User: A tyrosine projects from a helix of the sulfurtransferase TusA, from Pseudomonadota. How does this antibody Fv meet it?

Target: MYCPEPVMLLHNKIRDIAEGDLLRVIATDPSTERDIPKFCLYLGHELLETGQDGDRYVYLIKKKAET

Starting Fv: VH: EVQLVESGGGLVQPGGSLRLSCAASGFTLSSYGVHWVRQAPGKGLEWVASIALFLNWISYADSVKGRFTISADTSKNTAYLQMNSLRAEDTAVYYCARENKYSDIMNFDYWGQGTLVTVSS VL: DIQMTQSPSSLSASVGDRVTITCRASQSIYNKLAWYQQKPGKAPKLLIYSATSLESGVPSRFSGSRSGTDFTLTISSLQPEDFATYYCQQLSYDSGFSVTFGQGTKVEIK

The two are predicted to dock like this:
Amino acid sequence: MYCPEPVMLLHNKIRDIAEGDLLRVIATDPSTERDIPKFCLYLGHELLETGQDGDRYVYLIKKKAET
Amino acid sequence: EVQLVESGGGLVQPGGSLRLSCAASGFTLSSYGVHWVRQAPGKGLEWVASIALFLNWISYADSVKGRFTISADTSKNTAYLQMNSLRAEDTAVYYCARENKYSDIMNFDYWGQGTLVTVSS
Amino acid sequence: DIQMTQSPSSLSASVGDRVTITCRASQSIYNKLAWYQQKPGKAPKLLIYSATSLESGVPSRFSGSRSGTDFTLTISSLQPEDFATYYCQQLSYDSGFSVTFGQGTKVEIK
């Protein structure tokens, strides 16, 4: 997903998927290099991949299983 | 220089209210997770509440949920802990702490000096 | 919920001794554990993050290790300034976000 406010969209997208599902995020905002890992840390989601492809920041998130 | 300074502690009767402040300097409060941790006299550390404004995220320990409210004012670079319906077991030194910006785990790299809250009849 | 069992609750040791403090998690927490030092009347100070990583400015005699759900803080050669209480700290998501500290280990210098 491409977005200048990726955290707000992440909250919405994570709500819409099932526990254990994967969410692929593609962002152009360099602030996501801090924000997405912290989003995963605080909300308990697993950050499986991070990277950069040209001017795009790439992330793979696994939604936590509620226990 | 990164600093956190707590204030607002004091003596209060059970059922009373108190607001603690955590004034941050040397960093932008809205860019970090900020946490309240308390320590009863002679006891260990107990997490109380957390705010991460950049994530639109707040959380509370079960022991304070419904009684305490964490908030922040970005124009003052200050976090707050509003404590209502206070009980004797809330007596503690209250620290505010900053979560490390670049760590992949929850850890607190800077702490304030603490402010004492005494709840006594 | 994940519970932390820290041991021992206190110990006495001589300068130069090797000191070992253990935290055991009731479930797997990966390497998601930090160690803190607290001296009387002072706020805690971060020593170790990510179970094994030394915080900047912390003496190299401090080290952390992990074996499964057992986490160890080691002081290789105890110094007089290491008199303090040590806490482990972990993060849990079981019934929502929560931060949990071990009950503490008081280290006294003989």
């Amino acid at each position: 997903m491409y977005c200048p406010e990726p955290v707000m969209l992440l909250h919405n997208k994570i709500r819409d998927i099932a526990e254990g599902d994967l969410l692929r995020v593609i962002a152009t905002d360099p602030s996501t290099e801090r924000d997405i890992p912290k989003f995963c840390l605080y909300l308990g989601h697993e950050l499986l991949e991070t990277g950069q492809d040209g001017d795009r920041y790439v992330y793979l998130i696994k939604k936590k299983a509620e226990t | 220089e990164v600093q956190l300074v707590e204030s607002g502690g004091g003596l209060v009767q059970p059922g009373g209210s108190l607001r603690l402040s955590c004034a941050a300097s040397g960093f932008t409060l809205s860019s970090y997770g900020v946490h309240w941790v308390r320590q009863a006299p002679g006891k260990g550390l107990e997490w109380v509440a957390s705010i991460a404004l950049f994530l639109n995220w707040i959380s509370y320990a079960d022991s304070v949920k419904g009684r305490f409210t964490i908030s922040a004012d970005t124009s003052k670079n200050t976090a707050y802990l509003q404590m209502n319906s206070l009980r004797a077991e809330d007596t503690a030194v209250y620290y505010c702490a900053r979560e490390n910006k670049y760590s992949d785990i929850m850890n607190f790299d800077y702490w304030g000096q603490g402010t004492l809250v005494t709840v006594s009849s | 919920d994940i519970q932390m069992t820290q041991s021992p609750s206190s110990l006495s040791a001589s300068v130069g001794d090797r000191v070992t403090i253990t935290c055991r998690a009731s479930q797997s927490i990966y390497n998601k554990l930090a160690w803190y030092q607290q001296k009387p009347g002072k706020a805690p100070k971060l020593l170790i993050y990510s179970a094994t990583s030394l915080e900047s400015g912390v003496p190299s005699r401090f080290s952390g290790s992990r074996s499964g759900t057992d986490f160890t803080l080691t002081i290789s050669s105890l110094q007089p300034e290491d008199f303090a209480t040590y806490y482990c700290q972990q993060l849990s998501y079981d019934s929502g976000f929560s931060v949990t500290f071990g009950q503490g280990t008081k280290v006294e210098i003989k």

Reply: That residue, Tyr42, lies among H:His35, H:Leu55, H:Trp57, H:Glu99, H:Met106 and L:Phe97, while nearby Lys38 faces CDR-H3. H: and L: mark the heavy and light chains, each numbered sequentially; target residues have no prefix. All structures and outcomes here come from computation, not experiment.

User: Characterise the effect of H:Ser103Ala on binding.

Reply: Very unfavourable: predicted binding suffers badly. In the starting design, our baseline, this CDR-H3 serine's backbone hydrogen-bonds to Lys38. The candidate has no reliable pose, and since alanine keeps that backbone, the cause is unclear.

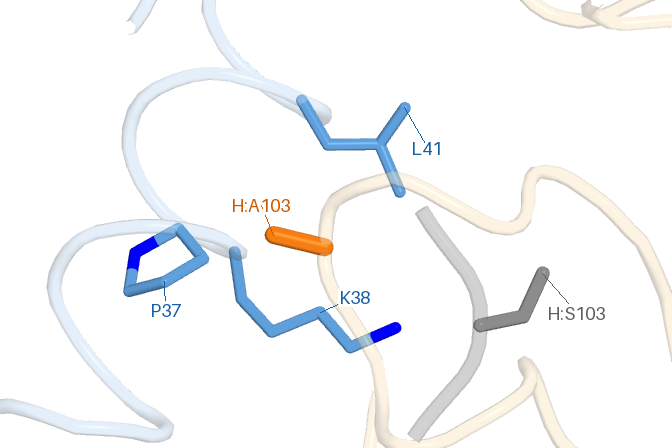
H:Ser103Ala is overlaid on the baseline pose, old side chain gray and new orange, with target Pro37, Lys38 and Leu41 in blue. These views use one predicted model apiece and draw its polar contacts as dashes; only those that persist from model to model count as bonds in the text.

User: What happens to affinity with H:Glu99Arg?

Reply: Predicted affinity falls steeply. This CDR-H3 glutamate forms a salt bridge with Lys38 and hydrogen-bonds to Tyr42. No dependable pose emerges with arginine, which probably crowds the site and repels the lysine.

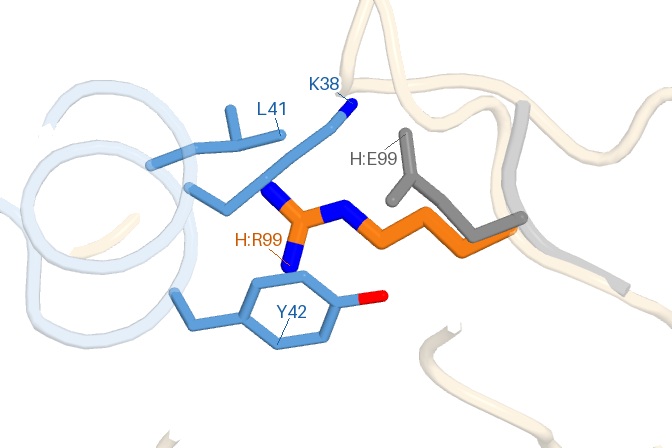
H:Glu99Arg is overlaid on the baseline pose beside Lys38, Leu41 and Tyr42.

User: Should I expect H:Ala52Leu/H:Ile105Pro to boost binding?

Reply: No, expect a large decline. H:Ala52 in CDR-H2 grazes Tyr42, and H:Ile105 in CDR-H3 grazes Leu41. The candidate cannot be placed reliably; leucine might crowd Tyr42, or proline might distort its loop.

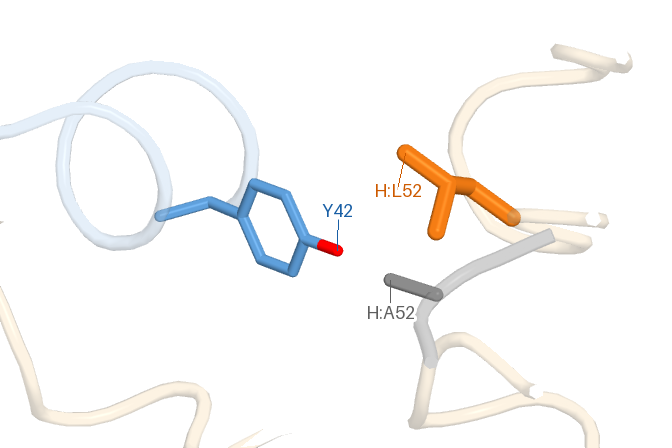
H:Ala52Leu is shown beside Tyr42.

User: True or false: H:Leu55Phe makes the Fv a weaker binder.

Reply: True, it is predicted to be weaker. This CDR-H2 leucine nestles against Val7, Lys38, Phe39 and Tyr42, with its backbone hydrogen-bonded to His11. Phenylalanine reaches Leu43 but loses Lys38 and His11, and H:Ser103 also releases Lys38. The ring seems to fit less well.

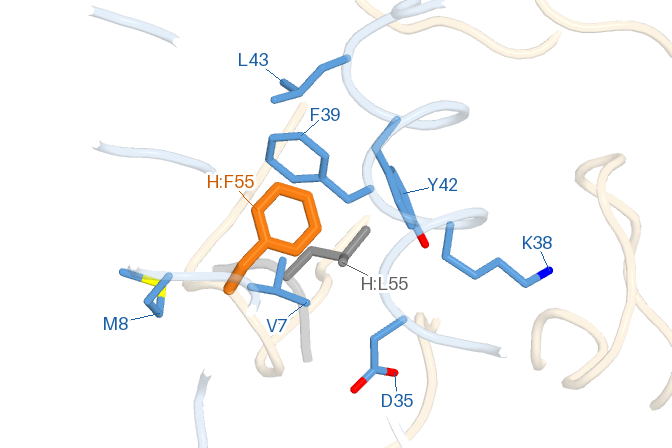
H:Leu55Phe is shown among Val7, Lys38, Phe39, Tyr42 and Leu43.

User: Determine whether binding rises after H:Leu55Asn/L:Tyr93Ala.

Reply: No, computed binding falls sharply, leaving the pose uncertain. Asparagine puts a polar group in leucine's largely hydrophobic niche. Alanine removes a CDR-L3 tyrosine that lies against Leu41, Leu43 and Gly44 and hydrogen-bonds to Leu41's backbone. Either could be responsible.

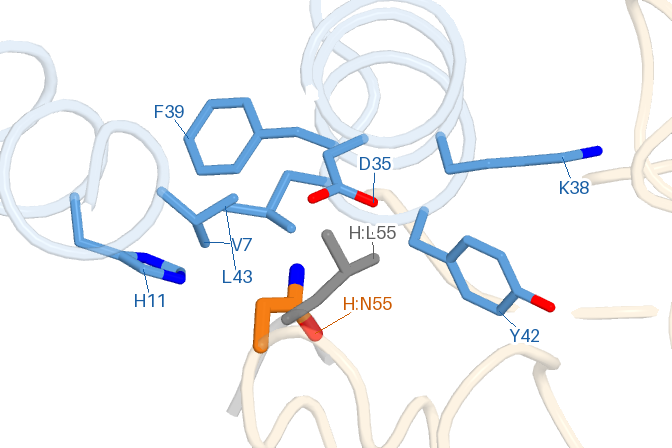
H:Leu55Asn is overlaid on the baseline pose near Val7, His11, Phe39 and Tyr42.

User: Characterise the effect of H:Tyr102Ser.

Reply: Strongly unfavourable: modelled binding suffers, and no trustworthy pose remains. This CDR-H3 tyrosine only brushes Lys38, so its contacts don't explain the loss. Its ring may support the loop's shape.

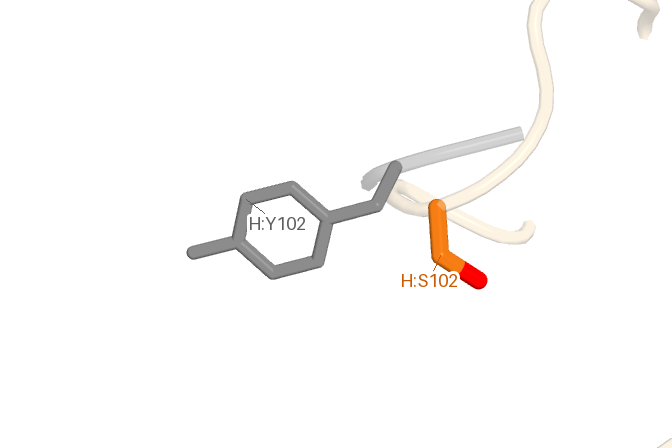
H:Tyr102Ser is overlaid on the baseline pose, with no target residue close enough to draw.

User: What happens to affinity when L:Tyr30Arg is introduced?

Reply: Predicted affinity rises, and this candidate becomes the baseline. Neither residue at this CDR-L1 position steadily touches the target, and H:Leu55 loses its contact with Val7, so the contacts offer no explanation. Longer-range attraction to Glu46 is one possibility.

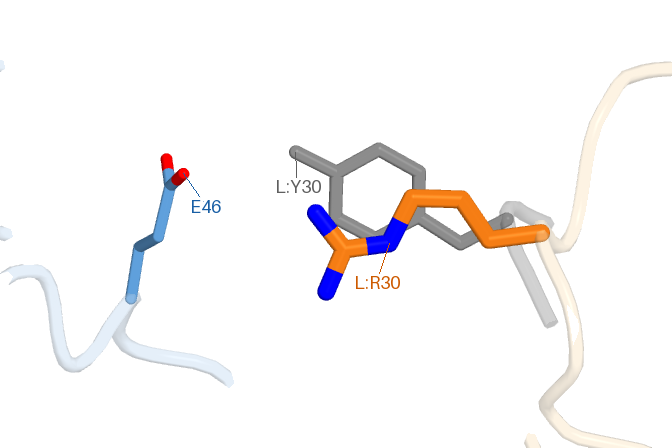
L:Tyr30Arg is shown with Glu46.

User: Should I expect a boost from H:Lys101Tyr/H:Met106Leu?

Reply: No, expect a decline. In CDR-H3, tyrosine keeps lysine's packing against Arg34 without the like charge, while leucine keeps methionine's contact with Tyr42 but loses Leu41. H:Ser31 and H:Phe54 gain contacts with Arg34. Losing Leu41 may matter, but the mutations' effects can't be separated here.

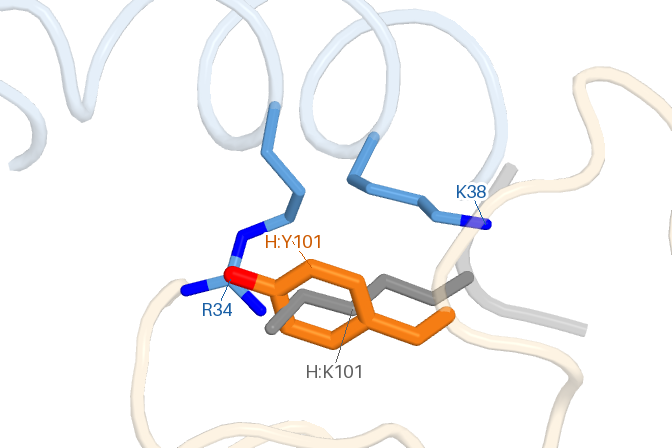
H:Lys101Tyr is shown beside Arg34 and Lys38.

User: True or false: H:Ser103Gln/L:Phe97Lys weakens binding.

Reply: True, predicted binding is far weaker, with no settled pose. Glutamine adds bulk where serine's backbone meets Lys38. In CDR-L3, lysine replaces a ring resting against Tyr42, possibly burying a charge. Either change could hurt.

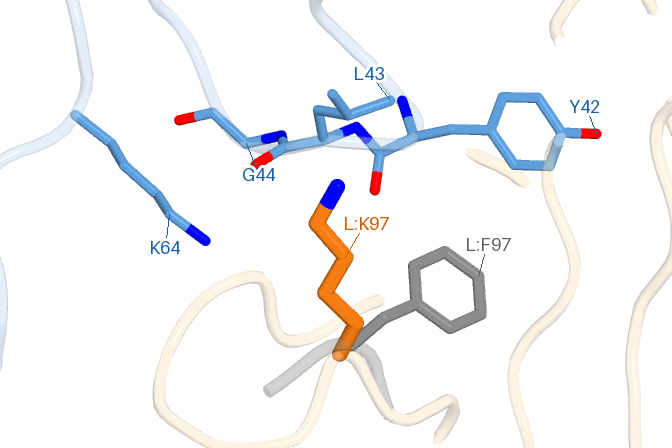
L:Phe97Lys is overlaid on the baseline pose near Tyr42, Leu43, Gly44 and Lys64.

User: Determine whether binding rises after H:Leu53Tyr/H:Glu99Phe.

Reply: No, modelled binding drops steeply and the pose is unresolved. H:Leu53 in CDR-H2 only skims Tyr2 and Cys3, whereas H:Glu99 makes polar bonds to Lys38 and Tyr42 that phenylalanine cannot. Losing the acid is the likelier cause, though it isn't isolated.

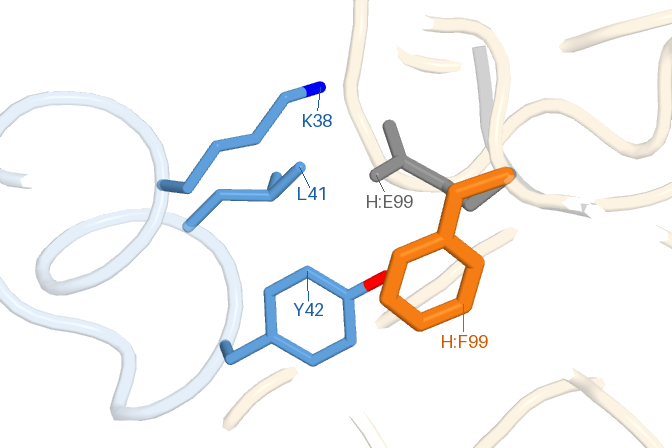
H:Glu99Phe is overlaid on the baseline pose beside Lys38, Leu41 and Tyr42.

User: Characterise the effect of H:Tyr102Glu/L:Leu91Met.

Reply: Very unfavourable: computed binding suffers heavily. In this baseline, H:Tyr102 leans on Arg34, and L:Leu91 in CDR-L3 touches Leu41. Glutamate could in principle pair with arginine, but no convincing pose appears. The lost ring or altered packing at Leu41 may be to blame.

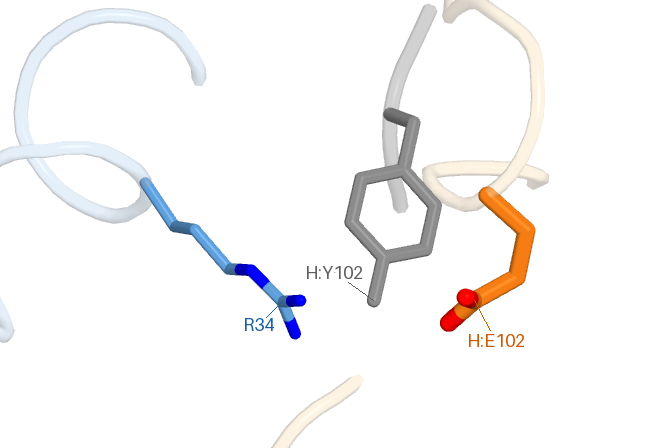
H:Tyr102Glu is overlaid on the baseline pose beside Arg34.

User: What happens to affinity with H:Tyr102Ile?

Reply: Predicted affinity falls. Isoleucine loses tyrosine's packing against Arg34 and finds no steady partner, although H:Leu55 regains Val7. Alongside the serine and glutamate candidates, this suggests that hydrophobic bulk only partly substitutes for the ring.

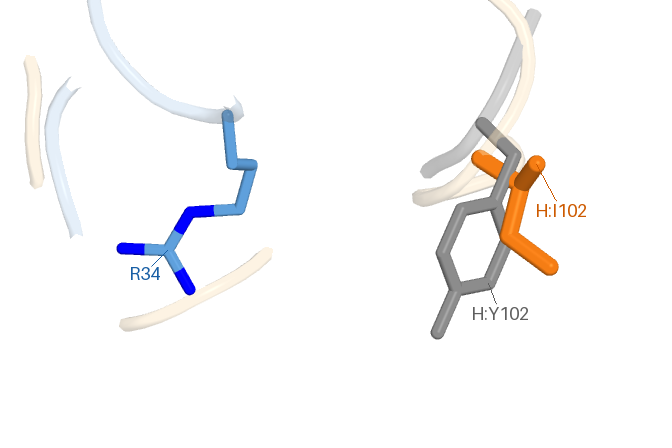
H:Tyr102Ile is shown with Arg34.

User: Should I expect H:Lys101Thr to boost binding?

Reply: No, expect a decline. Threonine still touches Arg34 and removes the neighbouring positive charge, so the contacts don't account for it. Both candidates replacing this lysine fare worse, hinting that it serves the loop in some other way.

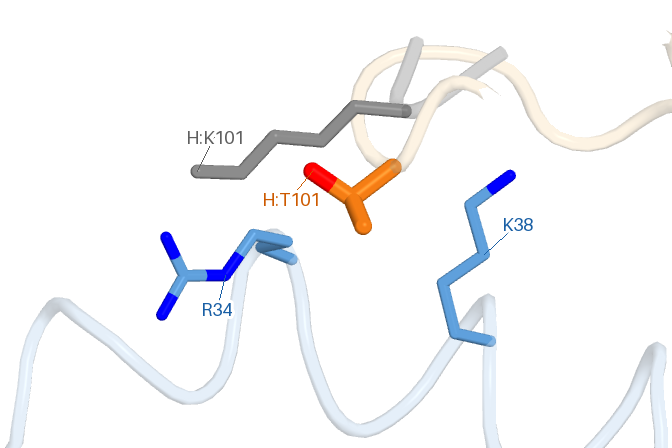
H:Lys101Thr is shown beside Arg34 and Lys38.

User: True or false: H:His35Tyr/L:Tyr93Asp makes a weaker binder.

Reply: True, it is predicted to be much weaker, without a credible pose. H:His35 in CDR-H1 touches and hydrogen-bonds to Tyr42, where a larger ring may not fit. Aspartate gives up L:Tyr93's aromatic surface against Leu41, Leu43 and Gly44. Their separate costs are unknown.

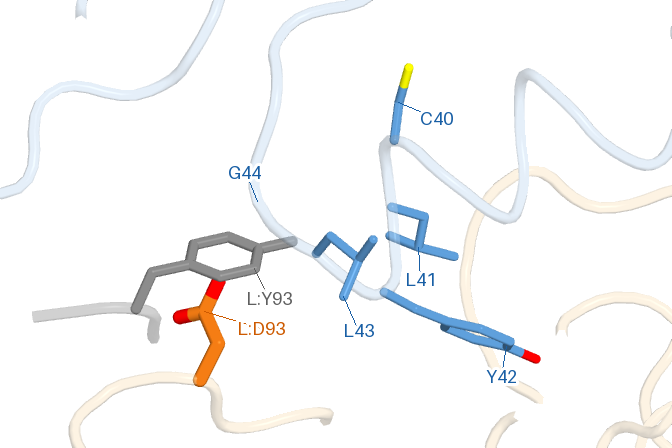
L:Tyr93Asp is shown near Leu41, Tyr42, Leu43 and Gly44.

User: Determine whether binding rises after H:Trp57Phe/H:Glu99Asp.

Reply: Yes, predicted binding rises, and both mutations join the baseline. In CDR-H2, phenylalanine keeps tryptophan's contacts with Tyr42 and Leu43. Aspartate no longer packs against Lys38 but preserves the salt bridge and the hydrogen bond to Tyr42, while H:Ile105's backbone gains a hydrogen bond to Lys38. Smaller side chains may let the helix settle closer, though neither mutation can take sole credit.

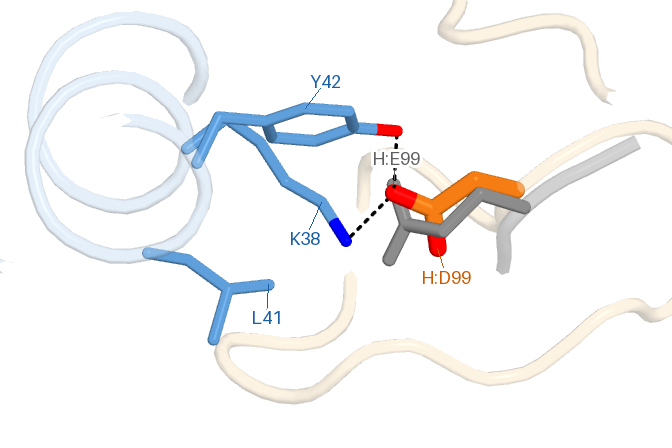
H:Glu99Asp is shown beside Lys38, Leu41 and Tyr42.

User: Characterise the effect of H:Ser103Ala on this baseline.

Reply: Neutral: predicted binding is about the same, so the baseline keeps serine. Alanine trades the backbone bond to Lys38 for packing against Arg34 and Pro37. H:Tyr102's backbone picks up Lys38, and H:Lys101 leaves Arg34. The same mutation is very costly in the starting design, so the intervening changes apparently make the loop more tolerant.

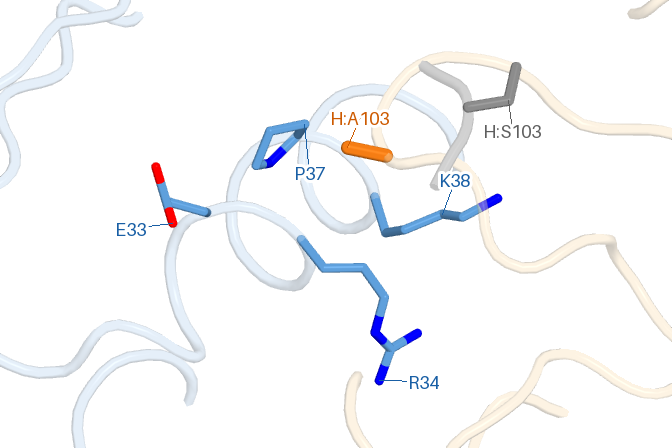
H:Ser103Ala is shown near Glu33, Arg34, Pro37 and Lys38.

User: Which design is best overall?

Reply: The one carrying H:Trp57Phe/H:Glu99Asp/L:Tyr30Arg, which has a confidently modelled interface and is predicted to bind far better than the start.

Its sequence: VH: EVQLVESGGGLVQPGGSLRLSCAASGFTLSSYGVHWVRQAPGKGLEWVASIALFLNFISYADSVKGRFTISADTSKNTAYLQMNSLRAEDTAVYYCARDNKYSDIMNFDYWGQGTLVTVSS VL: DIQMTQSPSSLSASVGDRVTITCRASQSIRNKLAWYQQKPGKAPKLLIYSATSLESGVPSRFSGSRSGTDFTLTISSLQPEDFATYYCQQLSYDSGFSVTFGQGTKVEIK

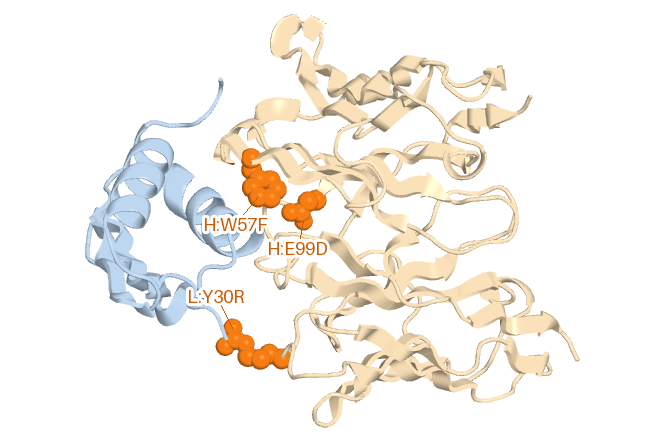
The final complex shows the target in pale blue and the Fv in pale orange, with mutated side chains as orange spheres.

User: What does this target want from a binder?

Reply: The predictions favor enclosing Tyr42 and its neighbours with aromatic and hydrophobic side chains: H:His35, H:Leu55, H:Phe57, H:Met106, L:Leu91, L:Tyr93 and L:Phe97. They favor an acid at H:99 linking Lys38 and Tyr42, best as aspartate alongside H:Phe57, with the CDR-H3 backbone also holding Lys38. At the edges, they prefer H:Lys101 and H:Tyr102 beside Arg34, and arginine at L:30 despite its lack of steady contact.

They disfavor reversing the charge at H:99, putting phenylalanine at H:55, removing the ring at H:102, or replacing H:Lys101 merely because it sits near another positive charge. Less certainly, since the evidence comes from paired mutations, they also disfavor crowding Tyr42 or swapping the CDR-L3 rings for small or charged residues.